The target is the putative N-acetyltransferase YhbS from Enterobacterales.

Target sequence: MEIRDAVASDAASISELIHRVSMQCNFSEVEPCPNWFIESIKPEALKPLIVADDYLWLIAVERGEVTGVLTLFEGNLVKYFFVHPTFQRKGVARALWQQVAPMLRSEISVRSSLFAIPFYEKLGFKRVGEVKFFNGVSFQTMMAQF

Starting minibinder: MKYAVDILADNEEEIEKAKRVIEENGYVVERIEEIGDDNYRIYIYEKEPSEDPAKEIEKLIVALQHALGSMIHIYREDEDNQ

This is the structural model for those sequences.
């Protein structure tokens, strides 16, 4: 398993990973994935963010496949934190998190899917406020202090 | 052409940043409405007609995602807010 910064050519693989995990874990027939979310994670939408100075993009790679992604915006917002279902419970998420956690110096936030709340609680995040809804997507704001 | 830009914003600075990005990308901000907790609808229109409005909206989406880091939904006002 290799942990490295993403580059623009990783956009398609990262897009596929986010889409797969989102459909498998975050959306359902009851809460379907809205089109605007699908558009937001297309490779052409991700490429400018991957190379942007105010984003940190780490990926886990195994045998040429992207198995995990961790994205921080402005050093204090977790935007994407996804591990391929086949590679879960194999330390991918821990490896990604351990790479950035020592550098965290302030309050970190995330807008978690309801599915991921227990995962973030295990990392030390706490729920803030109630579950909210944004144009077809349910989320829970969570925060951790470092 | 007229659009609605829905964003999540935690403070006034993020709302002002969204307005600047919208204006820098060739749109005029008509008004802003709070539609829920931290959820804002920014009504915009093209400052000048464009040759490919859909392509220009794609550029705006990218610019807003770059500037805000939050969830963003842009759609034409003549649609039923799908």
């Amino acid at each position: 398993m290799e942990i490295r910064d993403a580059v623009a050519s990783d956009a398609a693989s990262i897009s596929e990973l986010i889409h797969r995990v989102s459909m498998q874990c975050n959306f359902s027939e009851v809460e379907p994935c809205p089109n605007w979310f699908i558009e937001s994670i297309k490779p052409e939408a991700l490429k400018p963010l991957i190379v942007a100075d105010d984003y940190l993009w780490l990926i886990a790679v195994e045998r040429g496949e992207v198995t995990g992604v961790l994205t921080l915006f402005e050093g204090n917002l977790v935007k994407y934190f996804f591990v391929h279902p086949t590679f879960q419970r194999k330390g991918v998420a821990r490896a990604l998190w351990q790479q950035v956690a020592p550098m965290l110096r302030s309050e970190i936030s995330v807008r978690s899917s309801l599915f991921a709340i227990p995962f973030y609680e295990k990392l030390g995040f706490k729920r803030v406020g109630e579950v909210k809804f944004f144009n077809g997507v349910s989320f829970q704001t969570m925060m951790a202090q470092f | 052409m007229k659009y609605a830009v829905d964003i999540l914003a935690d403070n006034e600075e993020e709302i002002e940043k969204a307005k600047r990005v919208i204006e820098e990308n060739g749109y005029v901000v008509e008004r802003i409405e709070e539609i829920g907790d931290d959820n804002y609808r920014i009504y915009i229109y093209e400052k000048e007609p464009s040759e490919d409005p859909a392509k220009e909206i794609e550029k705006l989406i990218v610019a807003l995602q770059h500037a805000l880091g939050s969830m963003i939904h842009i759609y034409r006002e003549d649609e039923d807010n799908q």

All structures and shifts in binding described here come from computation, not measurement.

## Mutant 1: L68I

The starting design is the first parent. What does L68I, in a binder loop, do to it?

Predicted affinity is about the same, so the parent stays. Leucine and isoleucine both only graze target F73, and moving the side chain's branch point seems to matter little. Binder M71 loses contact with target V137 at no evident cost.

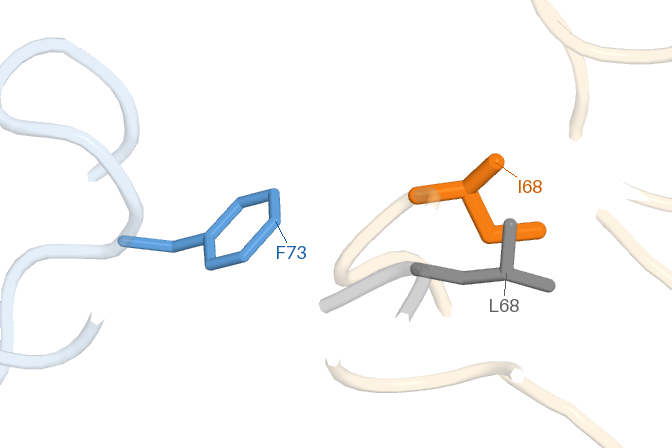
L68I beside target F73, with the old side chain in gray, the new one in orange and the target in blue. Dashes in these pictures mark polar contacts in a single prediction; the text counts only contacts that most of the models share.

## Mutant 2: L8P

What follows from L8P, in the binder's first strand?

The mutant is predicted to bind far more weakly and is discarded. L8 rests against target R111, F134 and F139, whereas the proline version cannot be placed reliably on the target. Proline lacks leucine's reach and a backbone NH, so it probably both removes this packing and distorts the strand.

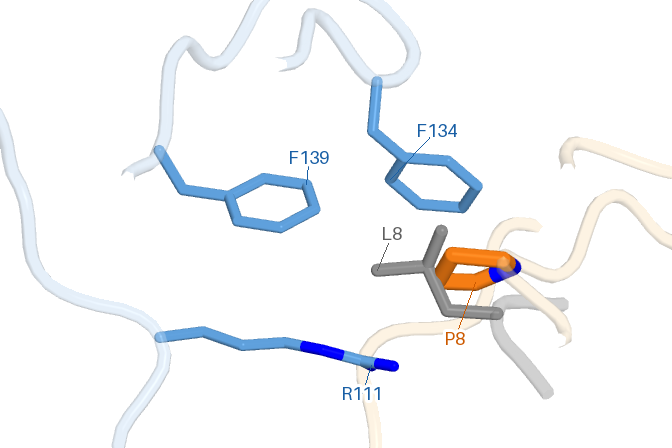
L8P with target R111, F134 and F139.

## Mutant 3: D37N

How does the binder fare when D37N removes a charge from a loop?

It is predicted to bind more tightly and becomes the parent. Asparagine lies against target K132 just as aspartate does, and the gains appear next door: binder D38 now packs against K132, and binder N39 hydrogen-bonds to the backbone of target F133. Neutralizing one of two adjacent acids may let this loop settle closer.

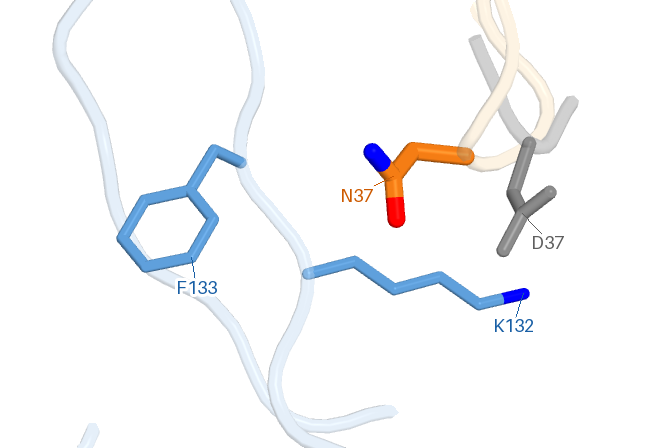
D37N with target K132 and F133.

## Mutant 4: D38E

Does lengthening the neighboring acid with D38E make a difference?

The mutant ranks about level with the parent and is not kept. Glutamate preserves the packing and salt bridge with target K132 and adds a salt bridge to target R111. However, binder N39 stops packing against target F134, and the gain and loss may cancel.

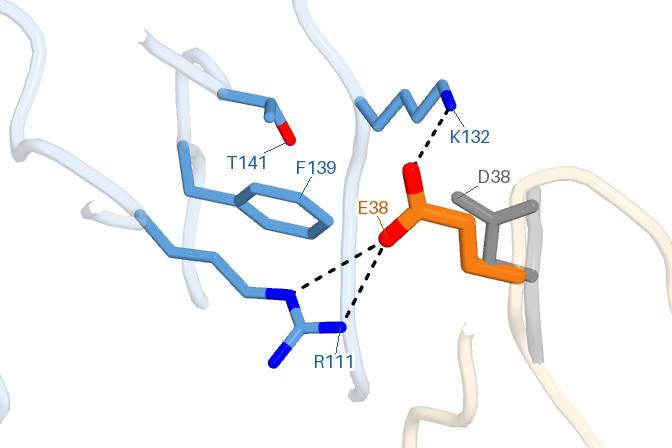
D38E with target R111, K132, F139 and T141.

## Mutant 5: S70T

What happens when S70T adds a methyl group to a binder loop?

Predicted affinity hardly moves, and serine stays. Both residues make only glancing contact with target K79 and R111, so the extra methyl apparently finds nothing to fill.

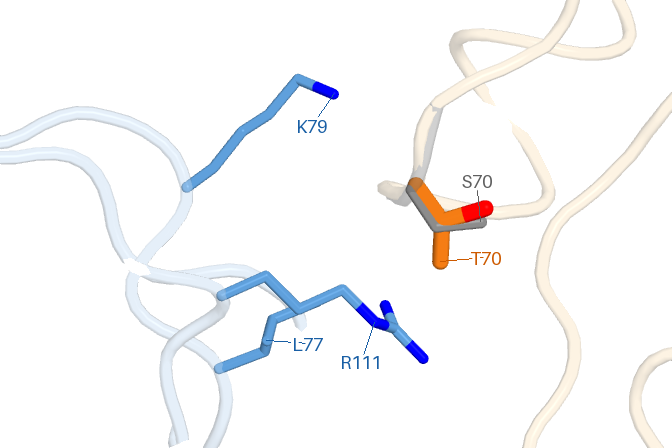
S70T with target L77, K79 and R111.

## Mutant 6: M71L

M71L trades one hydrophobic loop residue for another. How does it compare?

Predicted affinity is lower, so methionine is retained. M71 touches the rings of target W36, F134 and F139, while leucine misses F139. Binder D6 also loses its packing with target N135, and binder H66 its hydrogen bond to target D54. A long, flexible side chain probably fits among these rings better than a shorter, branched one.

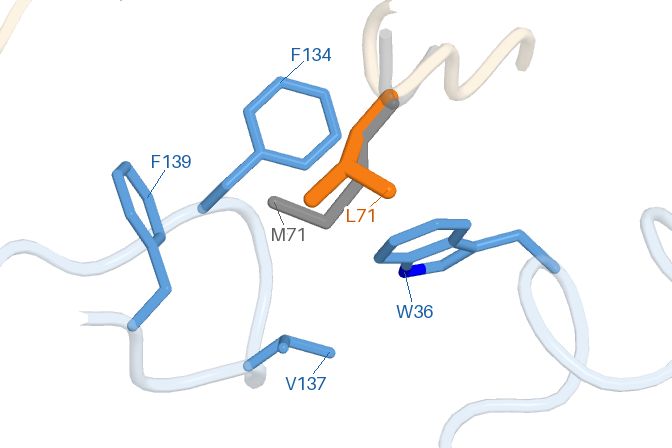
M71L with target W36, F134, V137 and F139.

## Mutant 7: L68F

What does an aromatic ring do at binder position 68, as in L68F?

This mutant ranks far lower and is dropped. The ring merely brushes target Y55 and F73. Although binder S70 gains a hydrogen bond to target R111, binder K17 loses its salt bridge to target E74, and binder D38 its packing with target K132. The ring may shift the binder while contributing little itself.

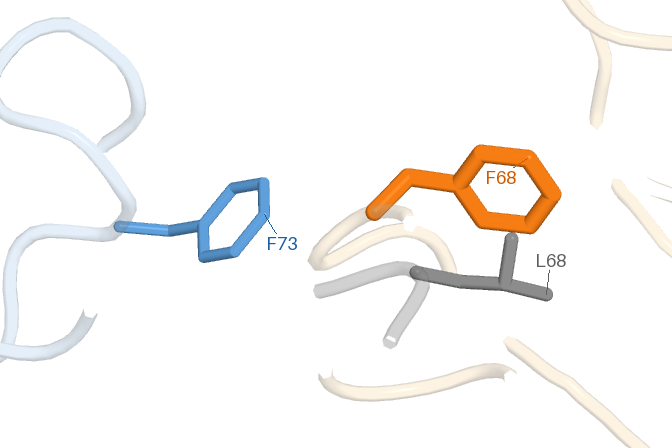
L68F beside target F73.

## Mutant 8: L68Y

And if the ring carries a hydroxyl, as in L68Y?

The mutant is predicted to bind more weakly than the parent, so leucine remains. Tyrosine also just skims target Y55 and F73, and the same contacts with target E74 and K132 disappear. The contacts do not explain why the penalty is smaller than with phenylalanine.

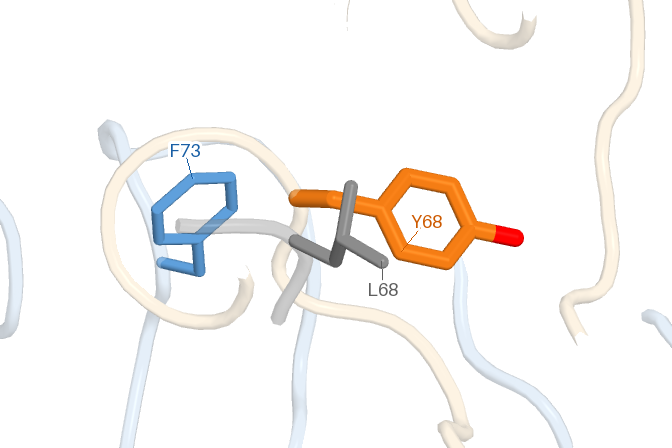
L68Y beside target F73.

## Mutant 9: H66K

What is the effect of H66K, in the binder's second helix?

Predicted affinity is higher, and this mutant becomes the parent, carrying D37N along. Histidine packs against target L49, A52 and Y55, with a hydrogen bond to D54 and a backbone hydrogen bond to Y55. Lysine packs only against target P48, and binder D6 and H73 both lose packing with target N135. These sparser contacts do not account for the gain.

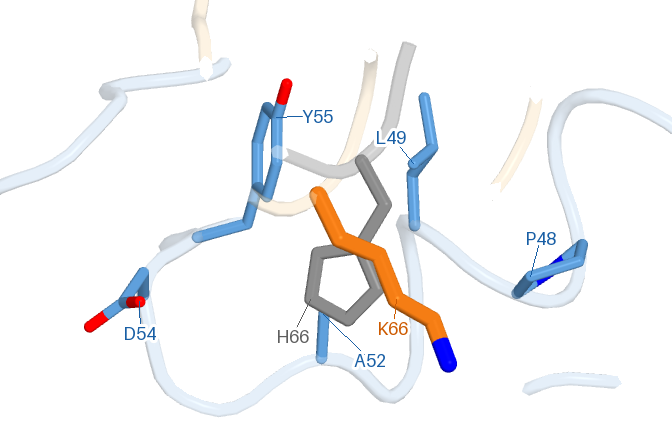
H66K with target P48, L49, A52, D54 and Y55.

## Mutant 10: H73S

How does the binder respond to H73S, in its fourth strand?

It ranks lower, and histidine is kept. Serine still touches target W36 and F134 and hydrogen-bonds to N135, while binder M71 trades target V137 for R111. Since position 73 keeps its partners, a plausible cause is that serine covers less of the aromatic surface than a histidine ring does.

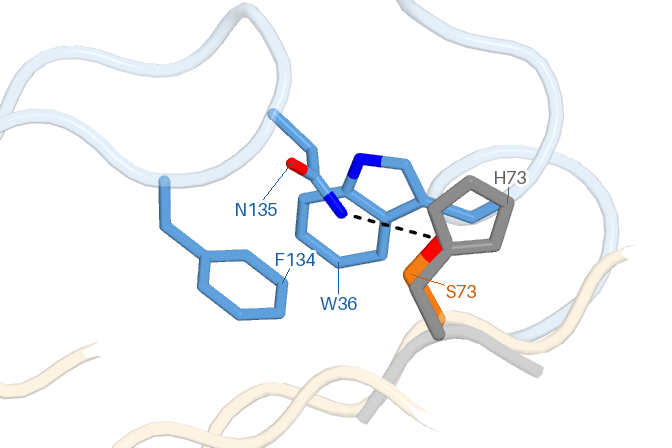
H73S with target W36, F134 and N135.

## Mutant 11: Y43F

Y43F removes a hydroxyl from the binder's third strand. What results?

Predicted binding is essentially unchanged, and the parent stands. Neither residue keeps up any contact with the target, which likely explains the indifference.

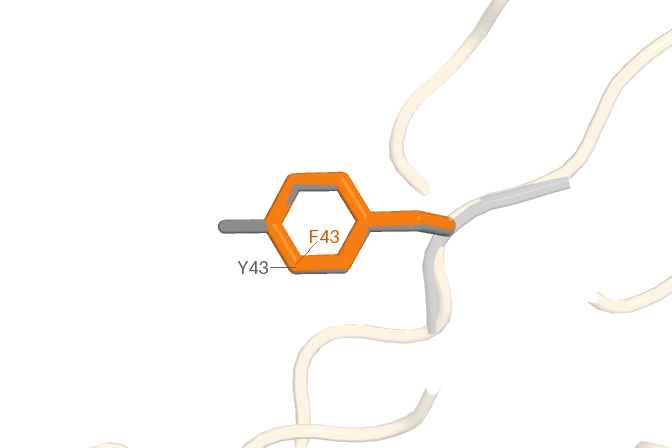
Y43F, with no target residue near enough to show.

## Mutant 12: L68W

Where does L68W, with the largest side chain in this binder loop, rank?

It ranks lower than the parent and is set aside. In the current parent, L68 makes a backbone hydrogen bond with target Y55. Tryptophan loses that bond and only grazes target Y55, F73 and K79. The position seems to disfavor aromatic rings, although the penalty does not simply follow size.

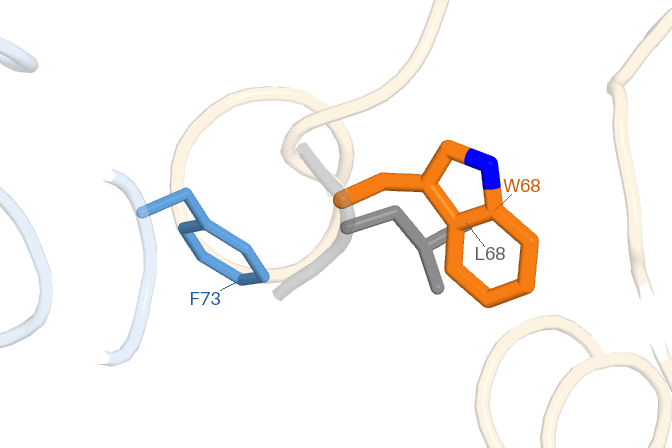
L68W beside target F73.

## Mutant 13: Q65L

What if Q65L makes the binder's second helix more hydrophobic?

Predicted affinity stays about level, and the parent is unchanged. Leucine keeps glutamine's packing against target L49 and the backbone hydrogen bond with Y55, suggesting that the side-chain amide is dispensable. A new backbone hydrogen bond between binder S70 and target K79 brings no clear benefit.

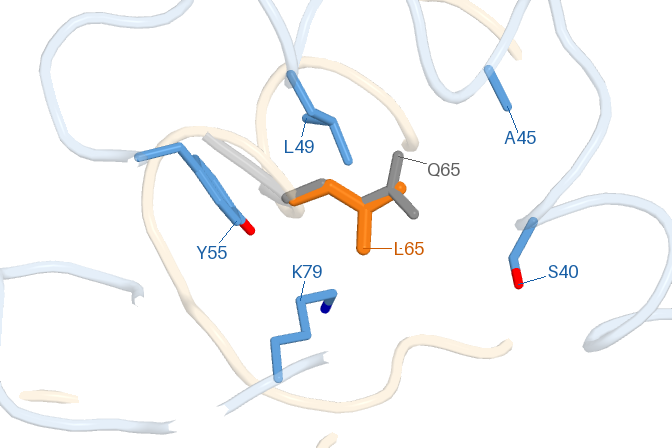
Q65L with target S40, A45, L49, Y55 and K79.

## Mutant 14: G69N

G69N gives a binder loop glycine a side chain. How does that play out?

The mutant ranks about the same and is not carried forward. Asparagine packs against target F73 and L77, and a backbone hydrogen bond with target R111 replaces the one with K79. Binder V62 gains contact with target A45, and binder Q65 with target S40, but binder N39 loses target F134. A longer roster of contacts need not mean higher predicted affinity.

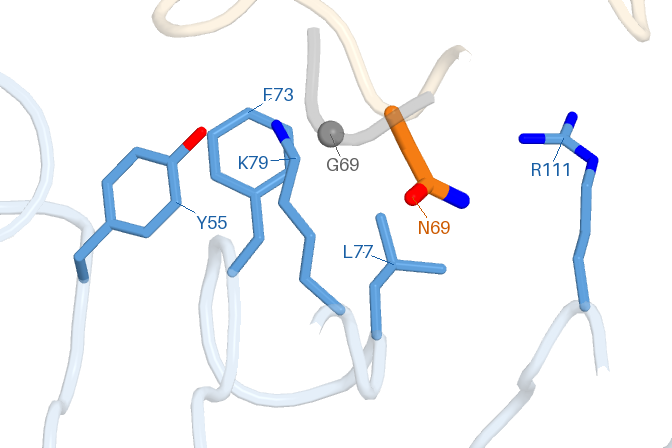
G69N with target Y55, F73, L77, K79 and R111.

## Mutant 15: E58F and Q65L

What do E58F and Q65L do together in the binder's second helix?

The mutant is predicted to bind more tightly, and both changes enter the parent. E58 has no lasting target contact, whereas F58 lies against target E44 and A45. L65 keeps the contacts with target L49 and Y55 and adds S40, while binder G69 loses its backbone hydrogen bond with target K79.

Because Q65L alone is neutral in the same parent, E58F probably drives the gain, though the two could cooperate. The ring adds packing, and removing an acid near target E44 may also ease repulsion.

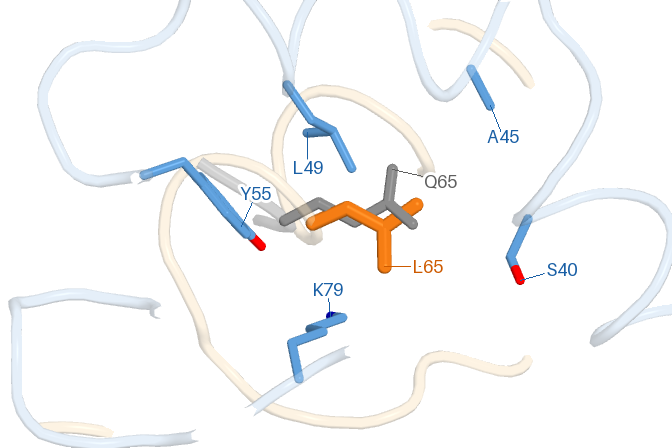
Q65L in the double mutant, with target S40, A45, L49, Y55 and K79.

## Mutant 16: F58N

What happens when F58N puts a small amide at that helix position?

Predicted affinity is lower, so phenylalanine stays. Asparagine loses the packing against target E44 and A45, and the return of binder G69's backbone hydrogen bond with target K79 does not compensate. As both residues are uncharged, the ring's packing appears to matter beyond the removal of glutamate's charge.

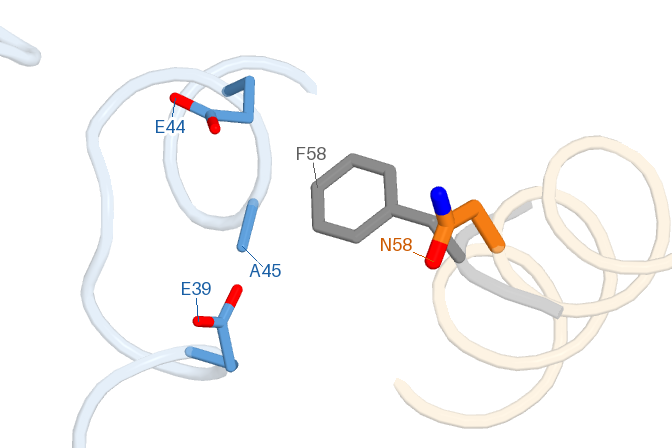
F58N with target E39, E44 and A45.

## What the predictions favor

The best design carries D37N, E58F, Q65L and H66K. It ranks far higher than the start, and its interface is predicted with confidence.

Final sequence: MKYAVDILADNEEEIEKAKRVIEENGYVVERIEEIGNDNYRIYIYEKEPSEDPAKEIFKLIVALLKALGSMIHIYREDEDNQ

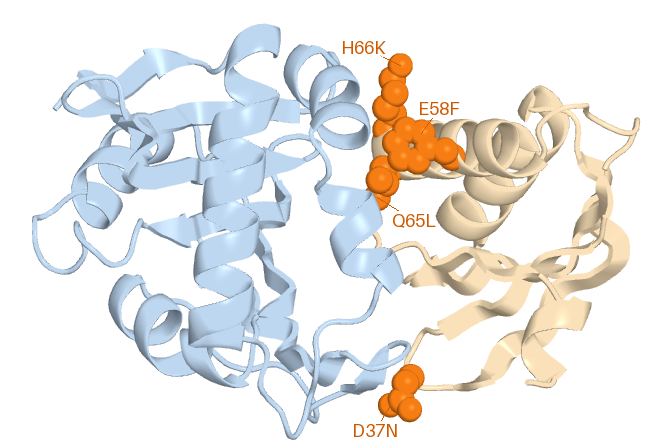
The final complex, with the target in pale blue, the binder in pale orange and side chains that differ from the start as orange spheres.

The predictions favor covering the target's aromatic patch of W36, F134 and F139 with a leucine at binder position 8, a flexible methionine at 71 and a histidine at 73. Polar contacts surround it: binder D6 and H73 hydrogen-bond to target N135, and binder D10, K17 and D38 form salt bridges with target R111, E74 and K132, respectively. Either acid serves at binder position 38, while neutral asparagine is preferred to aspartate at 37.

Along the binder's second helix, the favored residues are an aromatic F58 against target E44 and A45, and lysine at 66, which ends up against target L49 but whose advantage remains unexplained. Binder V62 packs between them, and position 65 accepts glutamine or leucine.

The predictions argue against proline at binder position 8, leucine at 71, serine at 73 and asparagine at 58. At position 68, they favor leucine or isoleucine over every aromatic residue tried.